Shaping a nanobody against an XRE family transcriptional regulator

How does a binder grip a surface that offers so little to hold? The site on this XRE family transcriptional regulator is largely a patch of helix lined with alanines, threonines and a leucine, with charged residues at its borders. Such short side chains leave backbone exposed, so a partner must fit shallow, greasy contours while satisfying nearby polar groups.

The target sequence: MTTSSRVKALLELTETDQNTFAAAFGMTTPQAMNNKLRRDSWSARDLAKAAALCGAKLAFILPDGSQLILAPDEE

The starting nanobody: QVQLVESGGGPVEAGGSLRLSCAASGRTSDIWLMAWFRQAPGKEREFLSVLFWQVGSTSIADSVKGRFTMSRDPAKITVYLQMNGLKPEDTAVYYCAALPPGGRLNAFDSSTYADWGQGTQVTVSS

Computed backbone of the complex, before any changes:
Amino acid sequence: MTTSSRVKALLELTETDQNTFAAAFGMTTPQAMNNKLRRDSWSARDLAKAAALCGAKLAFILPDGSQLILAPDEE
Amino acid sequence: QVQLVESGGGPVEAGGSLRLSCAASGRTSDIWLMAWFRQAPGKEREFLSVLFWQVGSTSIADSVKGRFTMSRDPAKITVYLQMNGLKPEDTAVYYCAALPPGGRLNAFDSSTYADWGQGTQVTVSS
Repeated sequence: MTTSSRVKALLELTETDQNTFAAAFGMTTPQAMNNKLRRDSWSARDLAKAAALCGAKLAFILPDGSQLILAPDEE
Repeated sequence: QVQLVESGGGPVEAGGSLRLSCAASGRTSDIWLMAWFRQAPGKEREFLSVLFWQVGSTSIADSVKGRFTMSRDPAKITVYLQMNGLKPEDTAVYYCAALPPGGRLNAFDSSTYADWGQGTQVTVSS
């Protein structure tokens, strides 16, 4: 189970176009995003940004079911 | 609902420059993407550029890369399209559009954008 497989699932579940997602990371070609997916090179900062771009949130799910949200860096 | 108002269009000589503005108002917390499209007579709406509001990055269509740049003023909730080296084939109505969170997210597909401005005419004479 790779982080990239989770990111792909995020895109599918949120109906986010992969080329749109790639553009938000400053990637101008589909190949650049495919390379990042292949290398599985996702920082926590990348994942928070990925969630935000797709209208989702990155969180720790605590033992009581509550969530600790990890937001992306503000501009 | 977000209201969008474009300005800055008009006639310009070939080789000239224009800067278009699009000011957003209303429920501006619902802005996820802002984009520029254009529509020449008899043609479909063409994607030009997008700004990803949450992260501030932009993407420019290959057809105008190197000539057009997109930027924003977040204090005024305004985006800009700087157009340099204008050519007669750039003649079109230029539209600003906004895409809210929660729906299908495709920056390049005009049908995903919920709010549109009225358009501003750019006419490039040879």

Numbering runs sequentially along each chain and follows no antibody scheme. Every structure and outcome here is computed, so effects on binding are presumably fair estimates, but none has been measured.

At the start, the binder's CDR1 meets the target's Leu53 and Gly55, its CDR2 covers Thr20, Ala23, Ala24, Lys49 and Leu53, and its CDR3 runs along the target from Glu15 to Thr20. Each variant carries one substitution and is compared with the template, the best design so far.

What does G103P do in CDR3? It makes a poorer predicted binder, and the template stands. The binder's Gly103 only grazes the target's Thr14, and with proline the complex has no reliable modelled arrangement. Glycine allows backbone angles that proline forbids, so the substitution may distort the loop leading to the binder's contacts at Leu105 through Phe108.

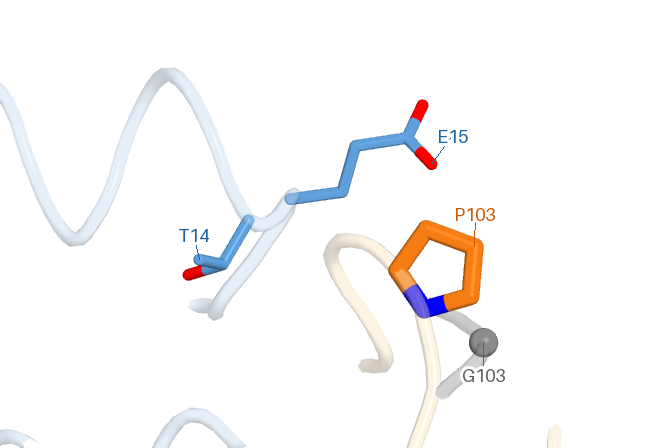
G103P laid onto the earlier design's pose near the target's Thr14 and Glu15, with the old side chain in gray, the new one in orange and target residues in blue. Dashes in these pictures mark polar contacts in a single prediction; the text follows the consensus of the predictions, so the two can differ.

How does F108L fare, further along the same loop? This variant is a far poorer predicted binder and is dropped. The binder's Phe108 rests against the target's Asn19 and Thr20, whereas the leucine variant cannot be placed with confidence. Leucine is still hydrophobic, which suggests that the reach or flat face of the ring is what suits these small polar residues.

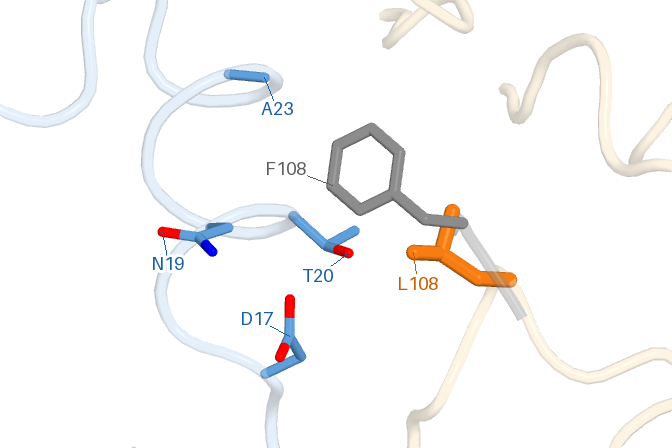
F108L beside the target's Asp17, Asn19, Thr20 and Ala23.

What comes of W53S in CDR2? The result is a better predicted binder, and it becomes the template. Neither tryptophan nor serine at binder position 53 keeps a steady contact with the target, so the contacts do not explain the gain. Possibly a small polar side chain lets the loop settle more easily next to the binder's Phe52.

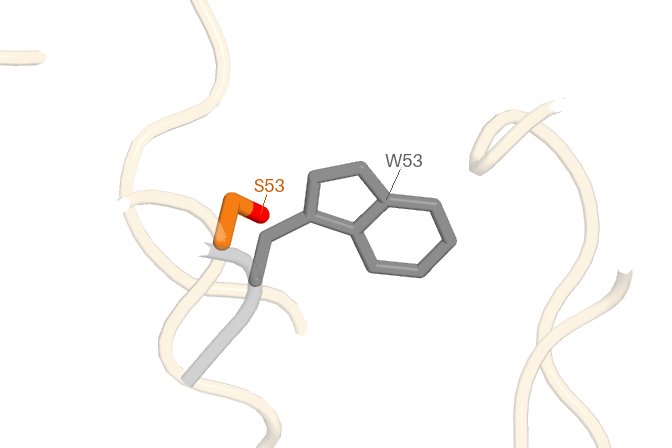
W53S, with no target residue close enough to be drawn.

And W32L, in CDR1? It too gives a better predicted binder, and it is carried forward with Ser53. The binder's Trp32 lies against the target's Leu53 and Gly55, and leucine keeps only the Gly55 contact. Elsewhere, the binder's Val55 gains a contact with the target's Ala52, and its Leu105 picks up Thr20 again, as in the starting design. A less bulky side chain may let the other loops sit closer.

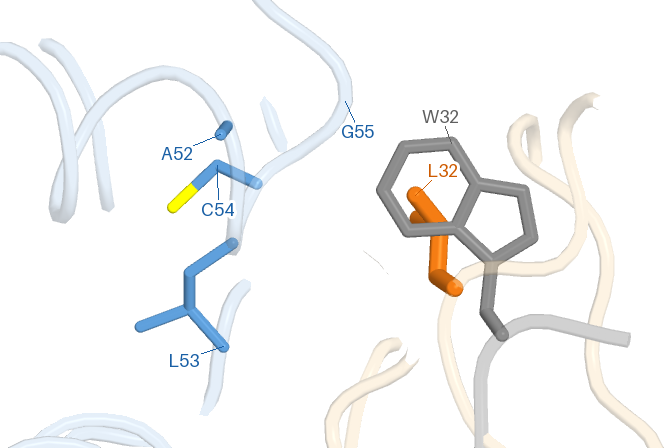
W32L beside the target's Ala52, Leu53, Cys54 and Gly55.

What happens with F52L in CDR2? A far poorer predicted binder results, so phenylalanine stays. The binder's Phe52 spans the target's Thr20, Ala23, Ala24 and Leu53, bridging two helical stretches. With leucine, no dependable binding geometry emerges. A broad ring can cover a shallow patch of methyl groups, and a smaller, branched side chain probably cannot do the same.

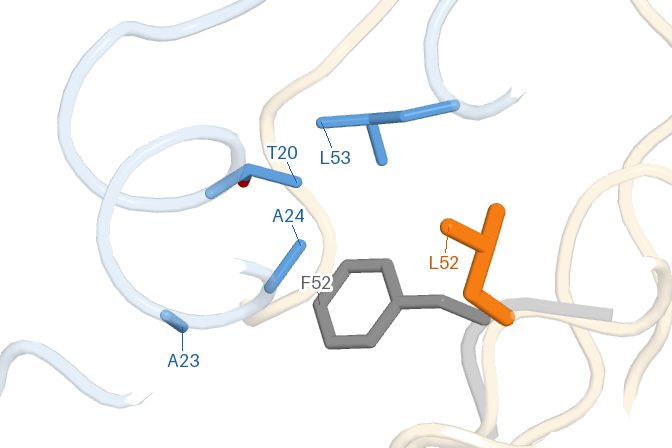
F52L laid onto the earlier design's pose, with the target's Thr20, Ala23, Ala24 and Leu53.

Where does G103Y lead? It leads to a poorer predicted binder and is set aside. In this template the binder's Gly103 brushes the target's Thr14 and Glu15, while tyrosine only skims Thr14, so the large ring adds no real packing. Taken with the proline variant, this suggests that the loop benefits from glycine's flexibility or small size.

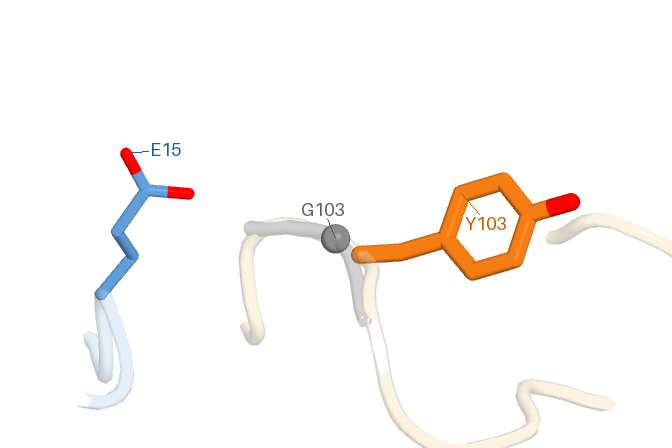
G103Y near the target's Glu15.

What is the effect of Q54F in CDR2? The variant is a poorer predicted binder, and the template keeps glutamine. Both side chains at binder position 54 touch the target's Ala52, but with phenylalanine the binder's Val55 loses its own contact with that alanine. The rigid ring may displace its neighbour without finding any new surface.

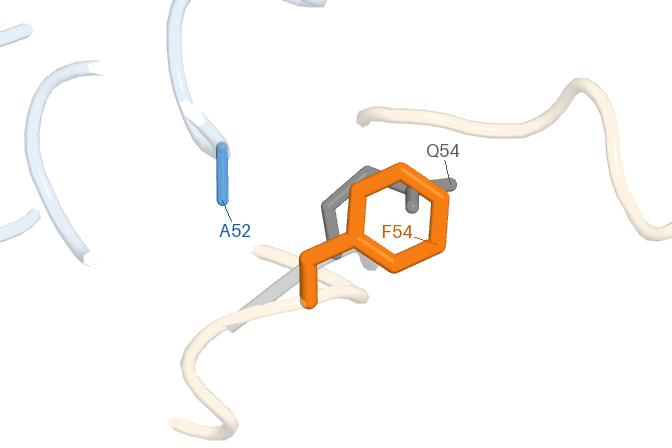
Q54F beside the target's Ala52.

How does S59V compare with the template? It is about equal as a predicted binder and is not adopted. The binder's Ser59 is only just within reach of the target's Ala23, and valine makes fuller contact. However, the binder's Phe52 loses Ala23, and its Val55 trades the target's Ala52 for Pro72. The gains and losses appear to cancel.

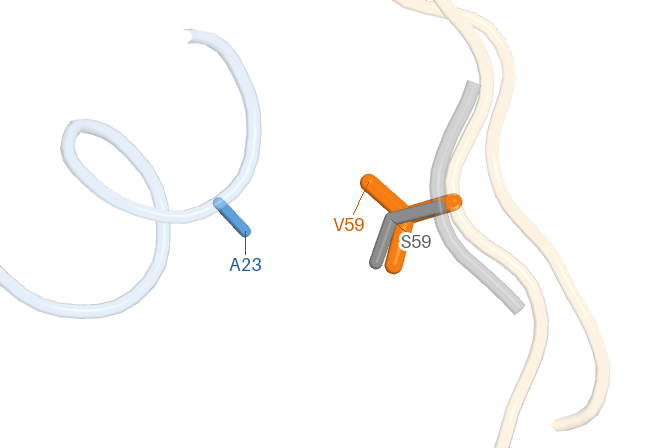
S59V beside the target's Ala23.

What about S59N at the same position? Again the predicted binder is neither better nor poorer, and serine remains. Asparagine also settles against the target's Ala23, while the binder's Val55 loses the target's Ala52. Since a polar and a hydrophobic replacement come out alike, closer contact from this position seems to be worth little overall.

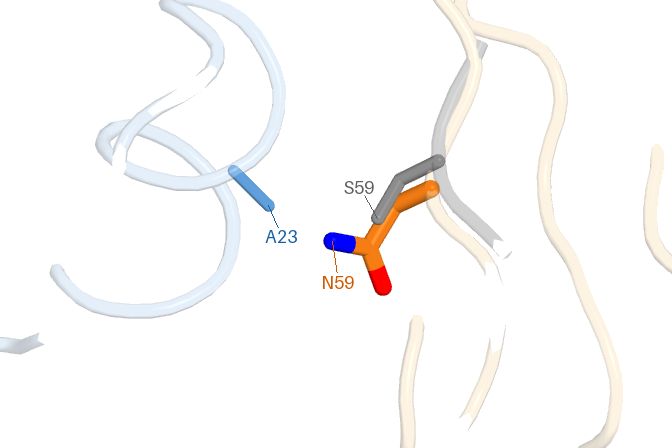
S59N beside the target's Ala23.

What follows from L32V? This one is a far poorer predicted binder, and leucine is retained. The binder's Leu32 sits against the target's Gly55, but valine gives that up for a faint touch on Leu53, and the binder's Gln54 loses the target's Ala52. Position 32 seems to have a preferred size: tryptophan may be more than it needs, while valine, which branches close to the backbone, falls short.

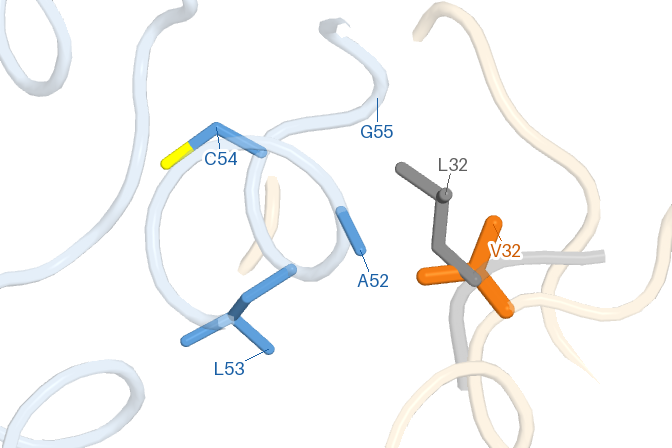
L32V beside the target's Ala52, Leu53, Cys54 and Gly55.

How does V55I turn out in CDR2? It yields a better predicted binder and joins Leu32 and Ser53 in the template. The binder's Val55 contacts the target's Lys49, Ala52 and Leu53. Isoleucine keeps Lys49 and Leu53 and exchanges Ala52 for Ala24, while the binder's Phe52 gives up Leu53. The extra carbon plausibly lets this side chain fill the space between the two helical stretches, alongside the hydrocarbon stem of the lysine.

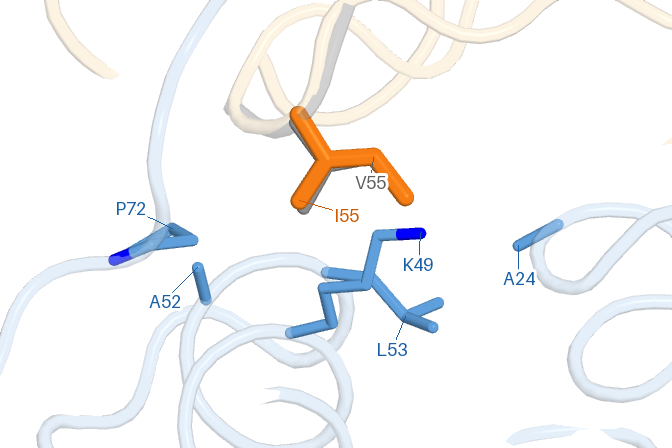
V55I among the target's Ala24, Lys49, Ala52, Leu53 and Pro72.

What does D30S bring to CDR1? The variant is much the same as a predicted binder, so the template is unchanged. Neither aspartate nor serine at binder position 30 holds a lasting contact with the target. Removing the negative charge evidently matters little here, as might be expected for a side chain outside the interface.

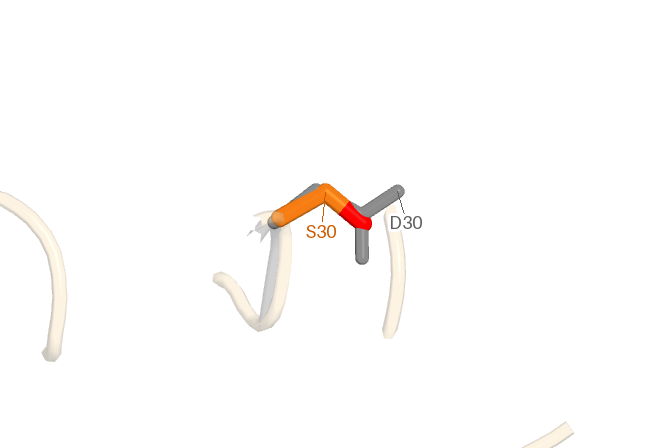
D30S, with no target residue close enough to be drawn.

How does the design respond to F52N? It becomes a far poorer predicted binder, and the variant is discarded. The binder's Phe52 now covers the target's Thr20, Ala23 and Ala24, and with asparagine the docking is uncertain. An amide is flat, but it is small and polar, and it probably offers little to a patch made largely of methyl groups.

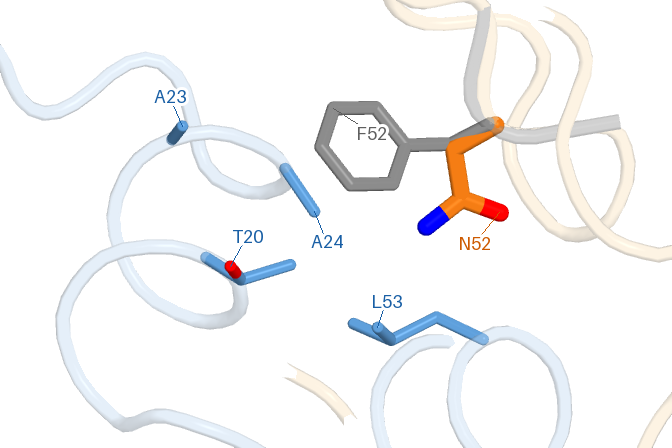
F52N laid onto the earlier design's pose, with the target's Thr20, Ala23, Ala24 and Leu53.

What does Q54Y change? It produces a far poorer predicted binder, so glutamine stays. Tyrosine touches the target's Ala52 just as glutamine does, but the binder's Ile55 loses the target's Ala24 and Leu53, with the binder's Phe52 regaining Leu53. As with phenylalanine, a ring at position 54 seems to unseat the next residue. The templates differ, so the larger loss cannot be pinned on tyrosine's hydroxyl.

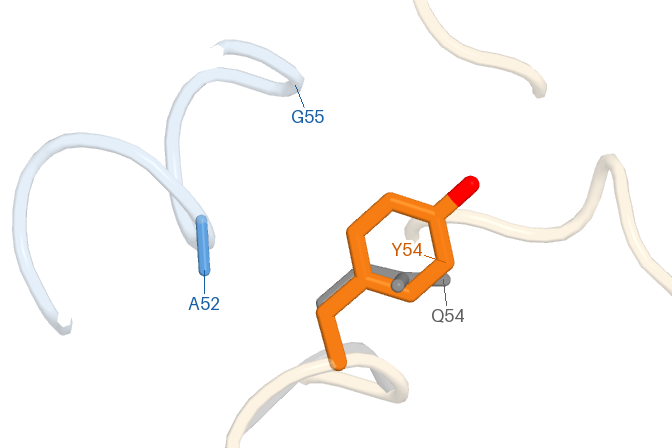
Q54Y beside the target's Ala52 and Gly55.

What is the outcome of F52P? This is a far poorer predicted binder and goes no further. Where the binder's Phe52 lies across the target's Thr20, Ala23 and Ala24, proline leaves the complex without a trustworthy arrangement. Its ring folds back onto the backbone, so it probably cannot reach the patch, and it may also strain the start of CDR2.

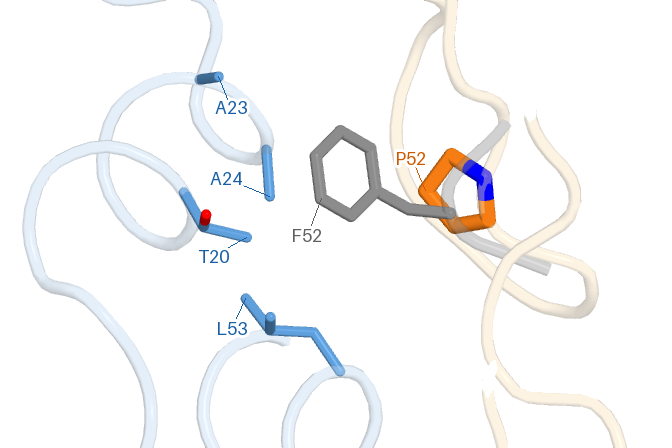
F52P laid onto the earlier design's pose, with the target's Thr20, Ala23, Ala24 and Leu53.

And how does F52V do? The variant is a far poorer predicted binder, leaving the template as it is. The binder's phenylalanine contacts with the target's Thr20, Ala23 and Ala24 give way to an uncertain placement. Leucine, asparagine, proline and valine differ in polarity and shape, but all are smaller and none is aromatic, which points to a need for the broad ring.

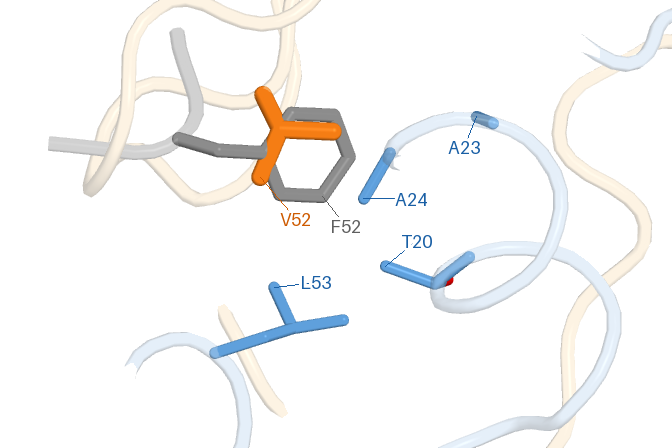
F52V with the target's Thr20, Ala23, Ala24 and Leu53.

Which design comes out best? The one carrying W32L, W53S and V55I is a far better predicted binder than the start, and its interface is modelled with confidence.

Its sequence: QVQLVESGGGPVEAGGSLRLSCAASGRTSDILLMAWFRQAPGKEREFLSVLFSQIGSTSIADSVKGRFTMSRDPAKITVYLQMNGLKPEDTAVYYCAALPPGGRLNAFDSSTYADWGQGTQVTVSS

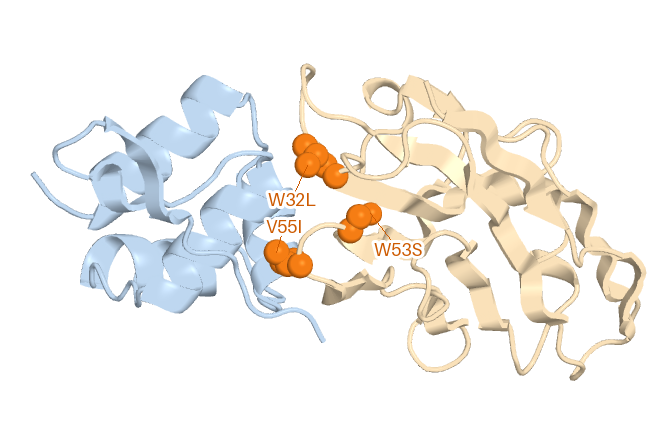
The whole final complex, with the target in pale blue, the binder in pale orange and the side chains that differ from the start as orange spheres.

So what does this target want from a binder? The predictions favor aromatic rings at two binder positions: Phe52 over the target's Thr20, Ala23 and Ala24, and Phe108 against Asn19 and Thr20. Beside them, they favor well-sized aliphatic side chains, with Ile55 meeting the target's Ala24, Lys49 and Leu53, and Leu32 meeting Gly55. They also prefer a flexible Gln54 against the target's Ala52, a small Ser53 and glycine at binder position 103.

Polar contacts complete the modelled interface, though no substitution tests them. The binder's Leu105 forms backbone-to-backbone hydrogen bonds with the target's Glu15 and Asp17, the backbone of its Ala107 bonds to Thr20, and its Ser57 bonds to the backbone of Ala24. Its framework Lys76 forms a salt bridge with the target's Glu74.

The substitutions tried at binder positions 30 and 59 make little predicted difference. What the predictions disfavor is replacing either phenylalanine with something smaller, shortening position 32 to valine, placing a ring at 54, or giving up the glycine at 103.